Substitutions in a nanobody directed at a Paludibaculum DUF1801 protein

The site posed a problem of mixed charge: acidic and basic side chains lay close together on loops and helices, interspersed with nonpolar residues, so a binder had to accommodate both charges within a small area. The target was a DUF1801 domain-containing protein from Paludibaculum, possibly a single domain of it, and the binder was a 117-residue nanobody. Every structure and effect reported here came from computational prediction, and none was measured.

Target sequence: MDKSTKSKSAVTSGSSAKPGSVEQWVARLSPEQQAIFAEVRDTVAQQAPAAAVLIKWGHPIWDSGGPFILFKPATHHVTLGFWHGTALPDPEGLLEGEGGSVRHIKLRVPGDLRKFPVDQWIQKVLALNAEVGDASKRK

Starting nanobody sequence: QVQLQESGGGLVQPGGSLRLSCAASGSVSSIGVTGWYRQAPGKQRELVAAIRSSGSTDYADSVKGRFTISRDNAKNTVYLQMNSLKPEDTAVYYCTALGKYSIPEYWGQGTQVTVSS

In silico complex, binder last:
């Protein structure tokens, strides 16, 4: 069922290529979206050097003690999703989304990432992952 | 329902300075981030600087130390002070505003900056 219904741009990221090949996945993006990806990658590397990035559910997902960032291209933007999004400090009201705990921002052109306090959001979500991942030490 | 009007562009020699202004009108209390982008012919738009309603700022690496973004809340105006200008700073500079609570992003019409020796 999953493989028969996955017809997005990343039908099977690992058809004749290695599973989890982020570079191959990114190479299929527009040049603009590739530049946005590079900015996200560099920001995460600075803030969370131990984080891994891999293809999950057809998209790049950063993981450190649990998933924390989702990179999802759309026709006119990239949706950058944050796990624990409802717990992130957002006094400017910049995070979007409804329902569960994931919140997102939209990145339309290179440089948009710097409009948002993503450094602070990454640090907060990493702290939450560490807390949730070690329930024996928390509450 | 935010309108943005840029001014202050022009022709300047390398090493010179310009000050860009972005006057906002309309529902200005809805603005969460004001920024400057630039686009040179044949290149992608790039962020130059941003200032959030909290007062925090961010800059592209290529302009750090030379450009300063600031805000005058009484005039609803954001400034970009551009010092030590280089030919590679030549571009159309656009003021942008992103609203609080997912209000649409607004763009000015742009102002040309030309740095020529």
């Amino acid at each position: 069922m999953d493989k028969s219904t996955k017809s997005k741009s990343a039908v099977t990221s690992g058809s004749s290529a290695k599973p989890g090949s982020v570079e191959q996945w990114v190479a299929r993006l527009s040049p603009e979206q590739q530049a946005i990806f590079a900015e996200v990658r560099d920001t995460v590397a600075q803030q969370a050097p131990a984080a891994a990035v891999l293809i999950k559910w057809g998209h790049p997902i950063w993981d450190s003690g649990g998933p924390f960032i989702l990179f999802k291209p759309a026709t006119h933007h990239v949706t950058l999703g944050f796990w624990h999004g409802t717990a992130l400090p957002d006094p400017e009201g910049l995070l979007e989304g409804e329902g569960g705990s994931v919140r997102h921002i939209k990145l339309r052109v290179p440089g948009d990432l710097r409009k948002f306090p993503v450094d602070q959001w990454i640090q907060k979500v990493l702290a939450l992952n560490a807390e949730v991942g070690d329930a024996s030490k928390r509450k | 329902q935010v309108q943005l009007q840029e001014s202050g562009g022009g022709l300047v020699q390398p090493g010179g300075s310009l000050r860009l202004s972005c006057a906002a009108s309309g529902s200005v209390s809805s603005i969460g981030v004001t920024g400057w982008y630039r686009q040179a012919p044949g290149k992608q738009r790039e962020l130059v600087a941003a200032i959030r309603s909290s007062g925090s700022t961010d800059y592209a690496d290529s302009v750090k130390g030379r450009f300063t973004i600031s805000r005058d809340n009484a005039k609803n105006t954001v400034y970009l002070q551009m010092n030590s200008l280089k030919p590679e700073d030549t571009a159309v500079y656009y003021c942008t505003a992103l609203g609080k609570y997912s209000i649409p992003e607004y763009w000015g019409q742009g102002t040309q900056v030309t740095v020529s020796s």

Numbering was sequential along each chain, not by an antibody scheme. All changes were in the binder, and each mutant was built on and compared with the baseline, the best design up to that point. Initially, the binder's CDR2 met target Glu92 and Arg114 to Phe116, its CDR3 reached Gly93, Lys115 and Phe116, and framework residues lay against Gly111, Asp112, Arg114 and Lys115.

(1) Against the baseline, p.Ser53Lys in CDR2 was predicted to leave a far poorer binder. Ser53 had only grazed target Glu92. Lysine might have seemed a natural partner for that carboxylate, but the mutant could not be placed reliably on the target, leaving no contacts to explain the loss.

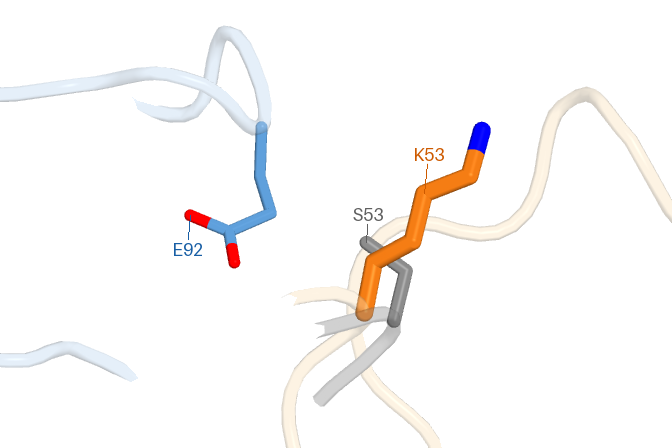
Binder p.Ser53Lys near target Glu92, with the old side chain in gray, the new one in orange and the target in blue. These views use one predicted model apiece and draw its polar contacts as dashes; a bond that most other predictions lack is treated as absent in the text.

(2) Carrying p.Arg52Ile and p.Asp58Tyr in CDR2, the binder formed a predicted interaction far weaker than the baseline's. Arg52 had rested against target Glu92 and Phe116 and hydrogen-bonded to the backbone of Arg114, Lys115 and Phe116, while Asp58 had formed a salt bridge with Arg114. Neither replacement offered equivalent chemistry, and no dependable binding mode emerged. This mutant could not separate the two effects.

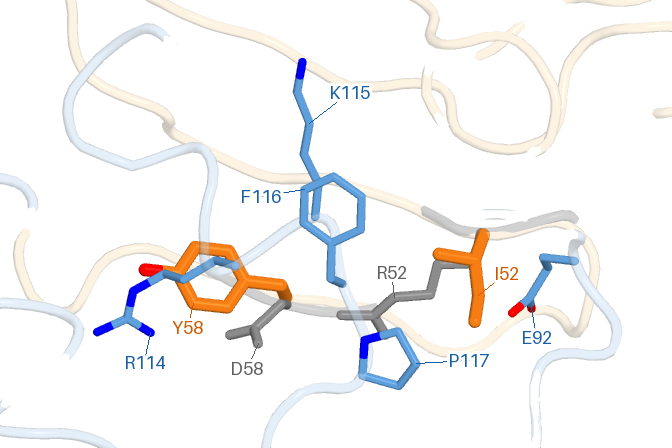
Changes p.Arg52Ile and p.Asp58Tyr, overlaid on the earlier pose, with target Glu92 and Arg114 to Pro117.

(3) When p.Ile103His in CDR3 was evaluated, the result was a tighter predicted binder than the baseline. Neither isoleucine nor the more polar histidine touched the target consistently, so contacts did not account for the gain. His103 was carried forward.

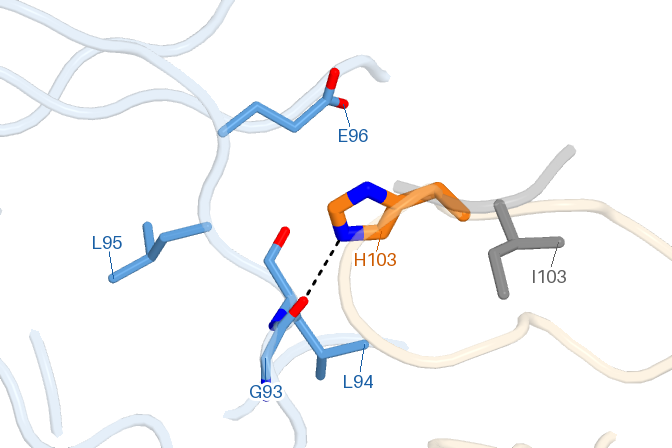
Change p.Ile103His with target Gly93, Leu94, Leu95 and Glu96.

(4) The mutant combining p.Ser53Arg in CDR2 with p.Lys100Arg in CDR3 was expected to bind the target better. Arg53 lay against target Glu92, which serine had scarcely reached. Lys100 had only brushed Glu92 and Gly93, whereas Arg100 leaned on Glu92 and hydrogen-bonded to the backbone of Pro91 and Glu92. Guanidinium groups plausibly suited this acidic loop and its carbonyls, although the earlier lysine at 53 suggested that charge alone was insufficient. Neither change could be credited separately, and both entered the baseline.

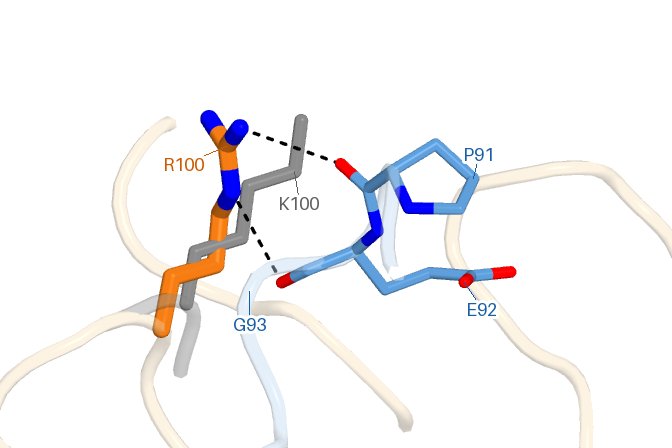
Change p.Lys100Arg with target Pro91, Glu92 and Gly93.

(5) Relative to this baseline, p.Arg52Val was predicted to give a much poorer binder. Arg52 had contacted target Glu92 and Pro117 and bonded to the backbone from Arg114 to Phe116. With valine, no credible placement was found, probably because a short hydrocarbon side chain could neither reach that backbone nor donate hydrogen bonds to it.

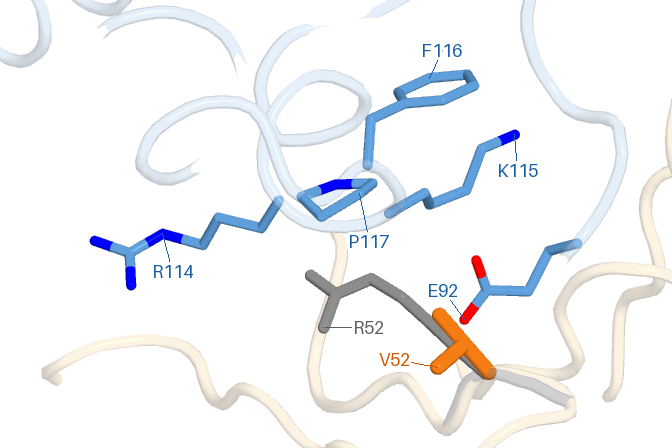
Change p.Arg52Val, overlaid on the earlier pose, with target Glu92 and Arg114 to Pro117.

(6) With p.His103Asn, the binder formed a modelled interaction that roughly matched the baseline's. Asparagine settled against target Glu96, whereas histidine had lacked a persistent partner. The added contact brought no evident benefit, and His103 stayed.

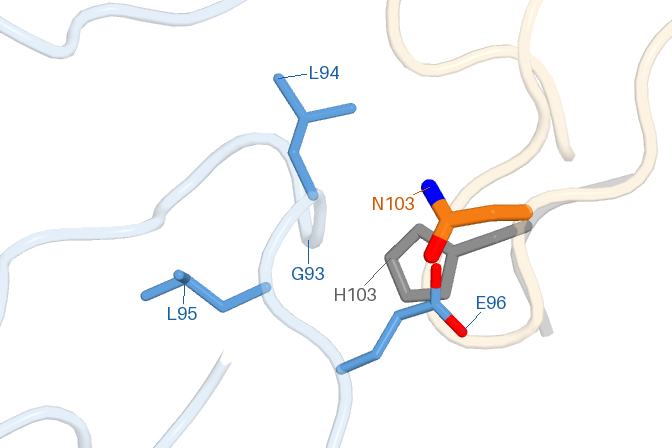
Change p.His103Asn with target Gly93, Leu94, Leu95 and Glu96.

(7) Evaluation of p.Gly32Ala in CDR1 yielded a binder predicted to be about as tight as the baseline. Both residues only skimmed target Glu92 and Leu94, so the extra methyl group apparently found little to engage. Elsewhere, binder Glu105 came near the similarly charged target Asp112. Glycine was retained.

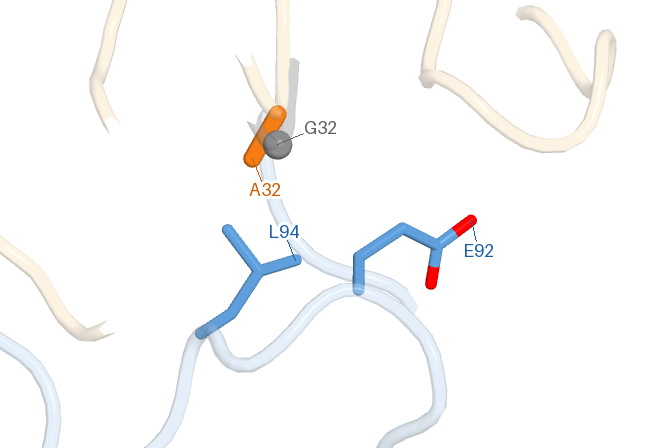
Change p.Gly32Ala with target Glu92 and Leu94.

(8) The p.Asp58Ile mutant was expected to bind about as well as the baseline. Isoleucine gave up the salt bridge to target Arg114 but still rested against that residue, while framework Leu47 lost its contact with it. The ion pair thus appeared dispensable, perhaps because nonpolar contact with the arginine compensated. Asp58 was kept.

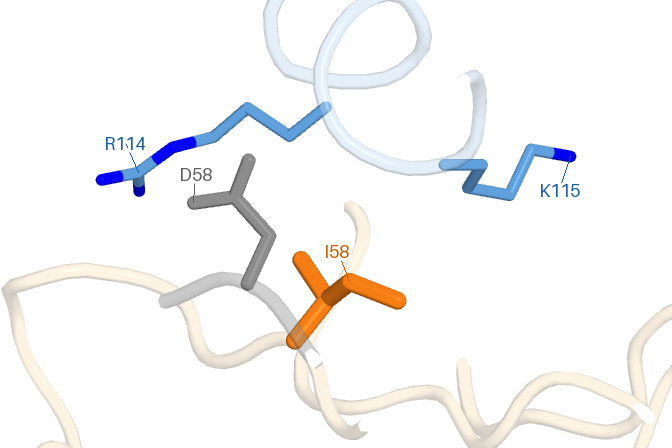
Change p.Asp58Ile with target Arg114 and Lys115.

(9) Against the baseline, p.Pro104Gly in CDR3 was predicted to leave a better binder. Neither residue made lasting contact with the target. Removing the proline ring may have let the loop settle more favorably, but the contacts offered no explanation. Gly104 joined the baseline.

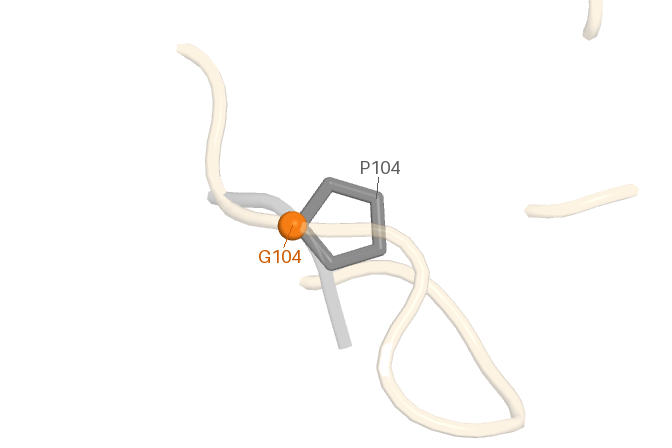
Change p.Pro104Gly, with no target residue near enough to be drawn.

(10) Carrying p.Leu98Met in CDR3, the binder made a weaker predicted interaction than the baseline. Methionine, like leucine, lay against target Phe116, but framework Tyr37 lost its hydrogen bond to target Lys115. The unbranched, flexible side chain may have fitted this spot less well, and Leu98 remained.

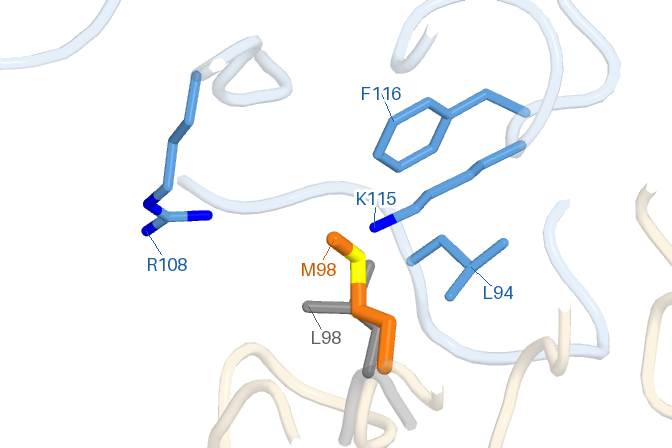
Change p.Leu98Met with target Leu94, Arg108, Lys115 and Phe116.

(11) When p.Arg100Asp was examined, the resulting binder was predicted to be looser than the baseline. Aspartate touched target Gly93 but lacked arginine's hydrogen bonds to the Pro91 and Glu92 backbone. Binder Tyr37 and Ala50 also lost their respective hydrogen bond and contact with target Lys115. A short carboxylate presumably matched poorly with a loop presenting carbonyls and a glutamate.

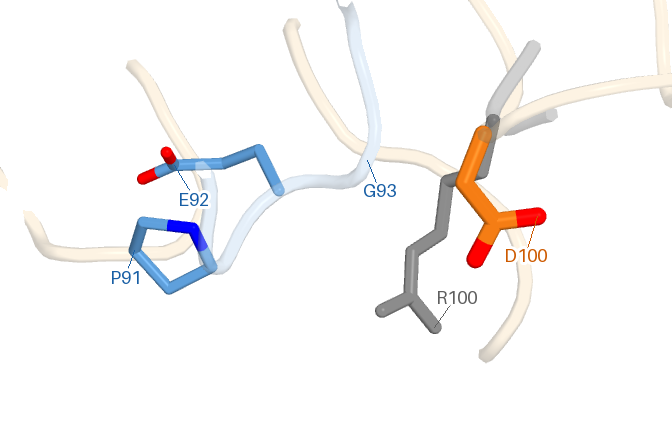
Change p.Arg100Asp with target Pro91, Glu92 and Gly93.

(12) The mutant with p.Arg100Asn and p.Ser102Asn in CDR3 was expected to bind worse than the baseline. Asn100 lost the backbone hydrogen bonds and only grazed target Glu92 and Gly93. Asn102 lacked serine's hydrogen bond to target Glu96, and binder Tyr101 no longer rested on Gly93. CDR3 seemed to have loosened its hold on this loop, though either change could have been responsible.

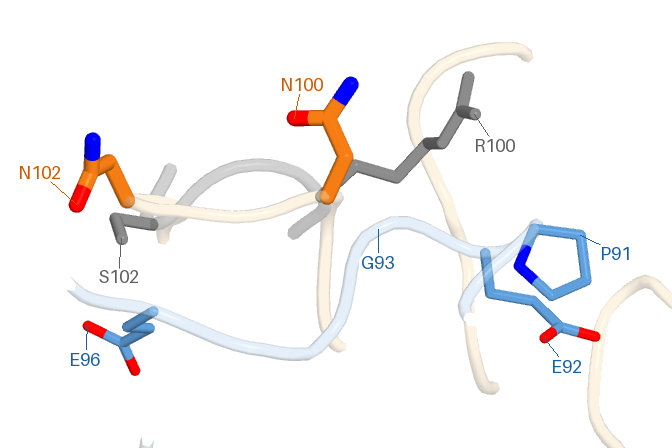
Changes p.Arg100Asn and p.Ser102Asn with target Pro91, Glu92, Gly93 and Glu96.

(13) Compared with the baseline, p.Ser56Gly in CDR2 together with p.Leu98Gln was predicted to give a poorer binder. Glycine lost serine's marginal contact with target Glu92. Glutamine still met Phe116, but binder Arg52 lost its hydrogen bonds to the Lys115 and Phe116 backbone. A polar amide may have suited the aromatic ring less well than leucine, but its effect was not isolated.

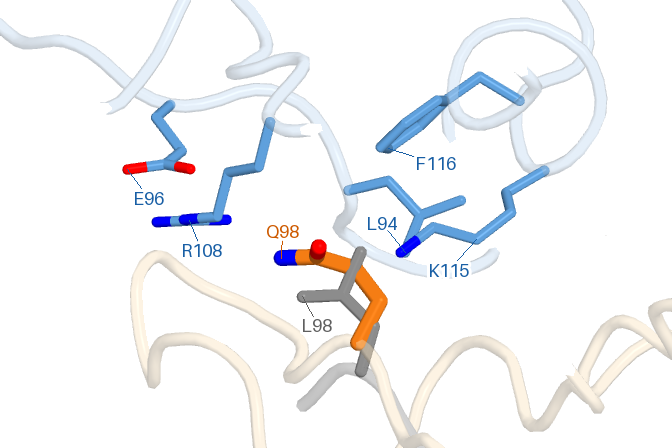
Change p.Leu98Gln with target Leu94, Glu96, Arg108, Lys115 and Phe116.

(14) Bearing p.Arg52Leu, the binder formed a modelled interaction far weaker than the baseline's. Arginine's backbone hydrogen bonds and its contacts with target Glu92, Phe116 and Pro117 gave way to an uncertain binding mode. Leucine was larger than valine yet fared similarly, suggesting that nonpolar bulk could not replace a long hydrogen-bond donor.

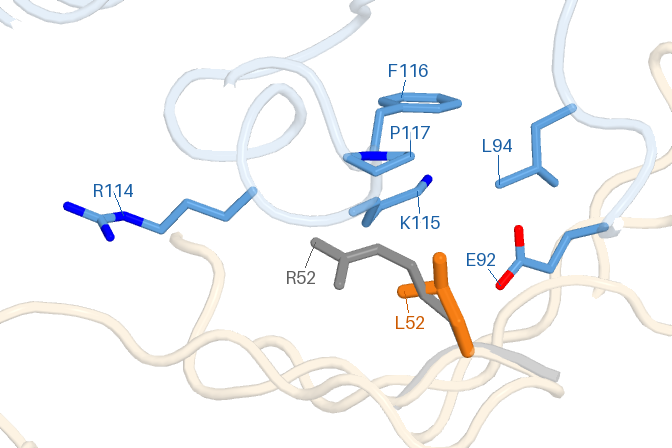
Change p.Arg52Leu, overlaid on the earlier pose, with target Glu92, Leu94 and Arg114 to Pro117.

(15) Evaluation of p.Leu98Ala gave a much looser predicted binder than the baseline. Alanine no longer reached target Phe116 and only brushed Lys115. This loss exceeded those of the methionine and glutamine mutants, both of which had kept the Phe116 contact, so covering that residue probably mattered.

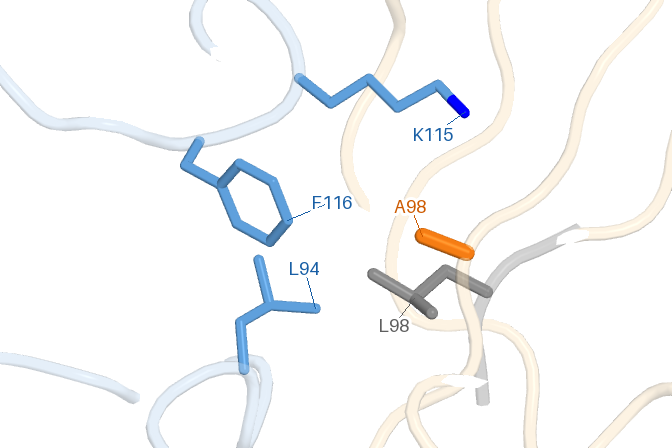
Change p.Leu98Ala with target Leu94, Lys115 and Phe116.

(16) The p.Tyr59Ser mutant, altered in CDR2, was expected to bind better than the baseline. Both residues hydrogen-bonded to target Arg114 through their own backbone, which required no particular side chain. The unchanged contact left the gain unexplained. Ser59 was adopted.

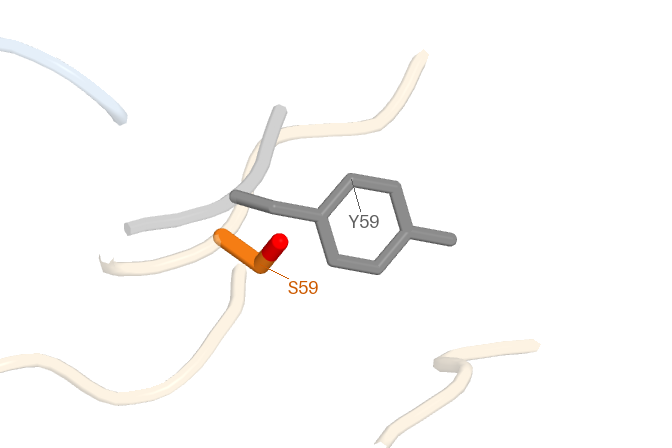
Change p.Tyr59Ser, with no target residue near enough to be drawn.

The best design carried p.Ser53Arg, p.Tyr59Ser, p.Lys100Arg, p.Ile103His and p.Pro104Gly. It was predicted to bind far better than the starting nanobody, with a confidently modelled interface.

Final nanobody sequence: QVQLQESGGGLVQPGGSLRLSCAASGSVSSIGVTGWYRQAPGKQRELVAAIRRSGSTDSADSVKGRFTISRDNAKNTVYLQMNSLKPEDTAVYYCTALGRYSHGEYWGQGTQVTVSS

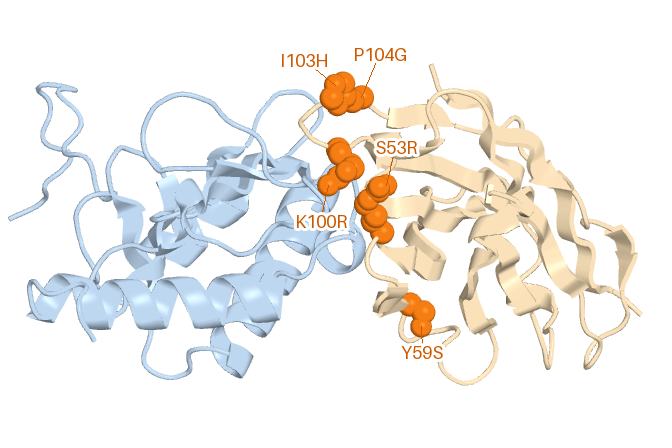
The final complex, with the target in pale blue, the binder in pale orange and side chains differing from the start as orange spheres.

The predictions favored a binder that combined long hydrogen-bond donors with a well-fitted hydrophobic contact. Arg52 engaged the target backbone from Arg114 to Phe116, Leu98 covered Phe116, and Arg100 bonded to the backbone of Pro91 and Glu92, with Arg53 alongside Glu92. Positions left unvaried completed the interface: binder Ser54 bonded to Glu92, Tyr101 to Gly93 and Tyr37 to Asp112 and Lys115, while Asp61 paired with Arg114 and Glu105 with Arg108 and Lys115.

The predictions also favored Ser59, His103 or Asn103, and Gly104, for reasons the contacts did not reveal, and tolerated Ala32 and Ile58. They disfavored aliphatic residues at 52, lysine at 53 in the starting design, aspartate at 100, and every replacement tried for Leu98, especially alanine. Asparagine at 100 and glutamine at 98 were disfavored only as parts of double mutants.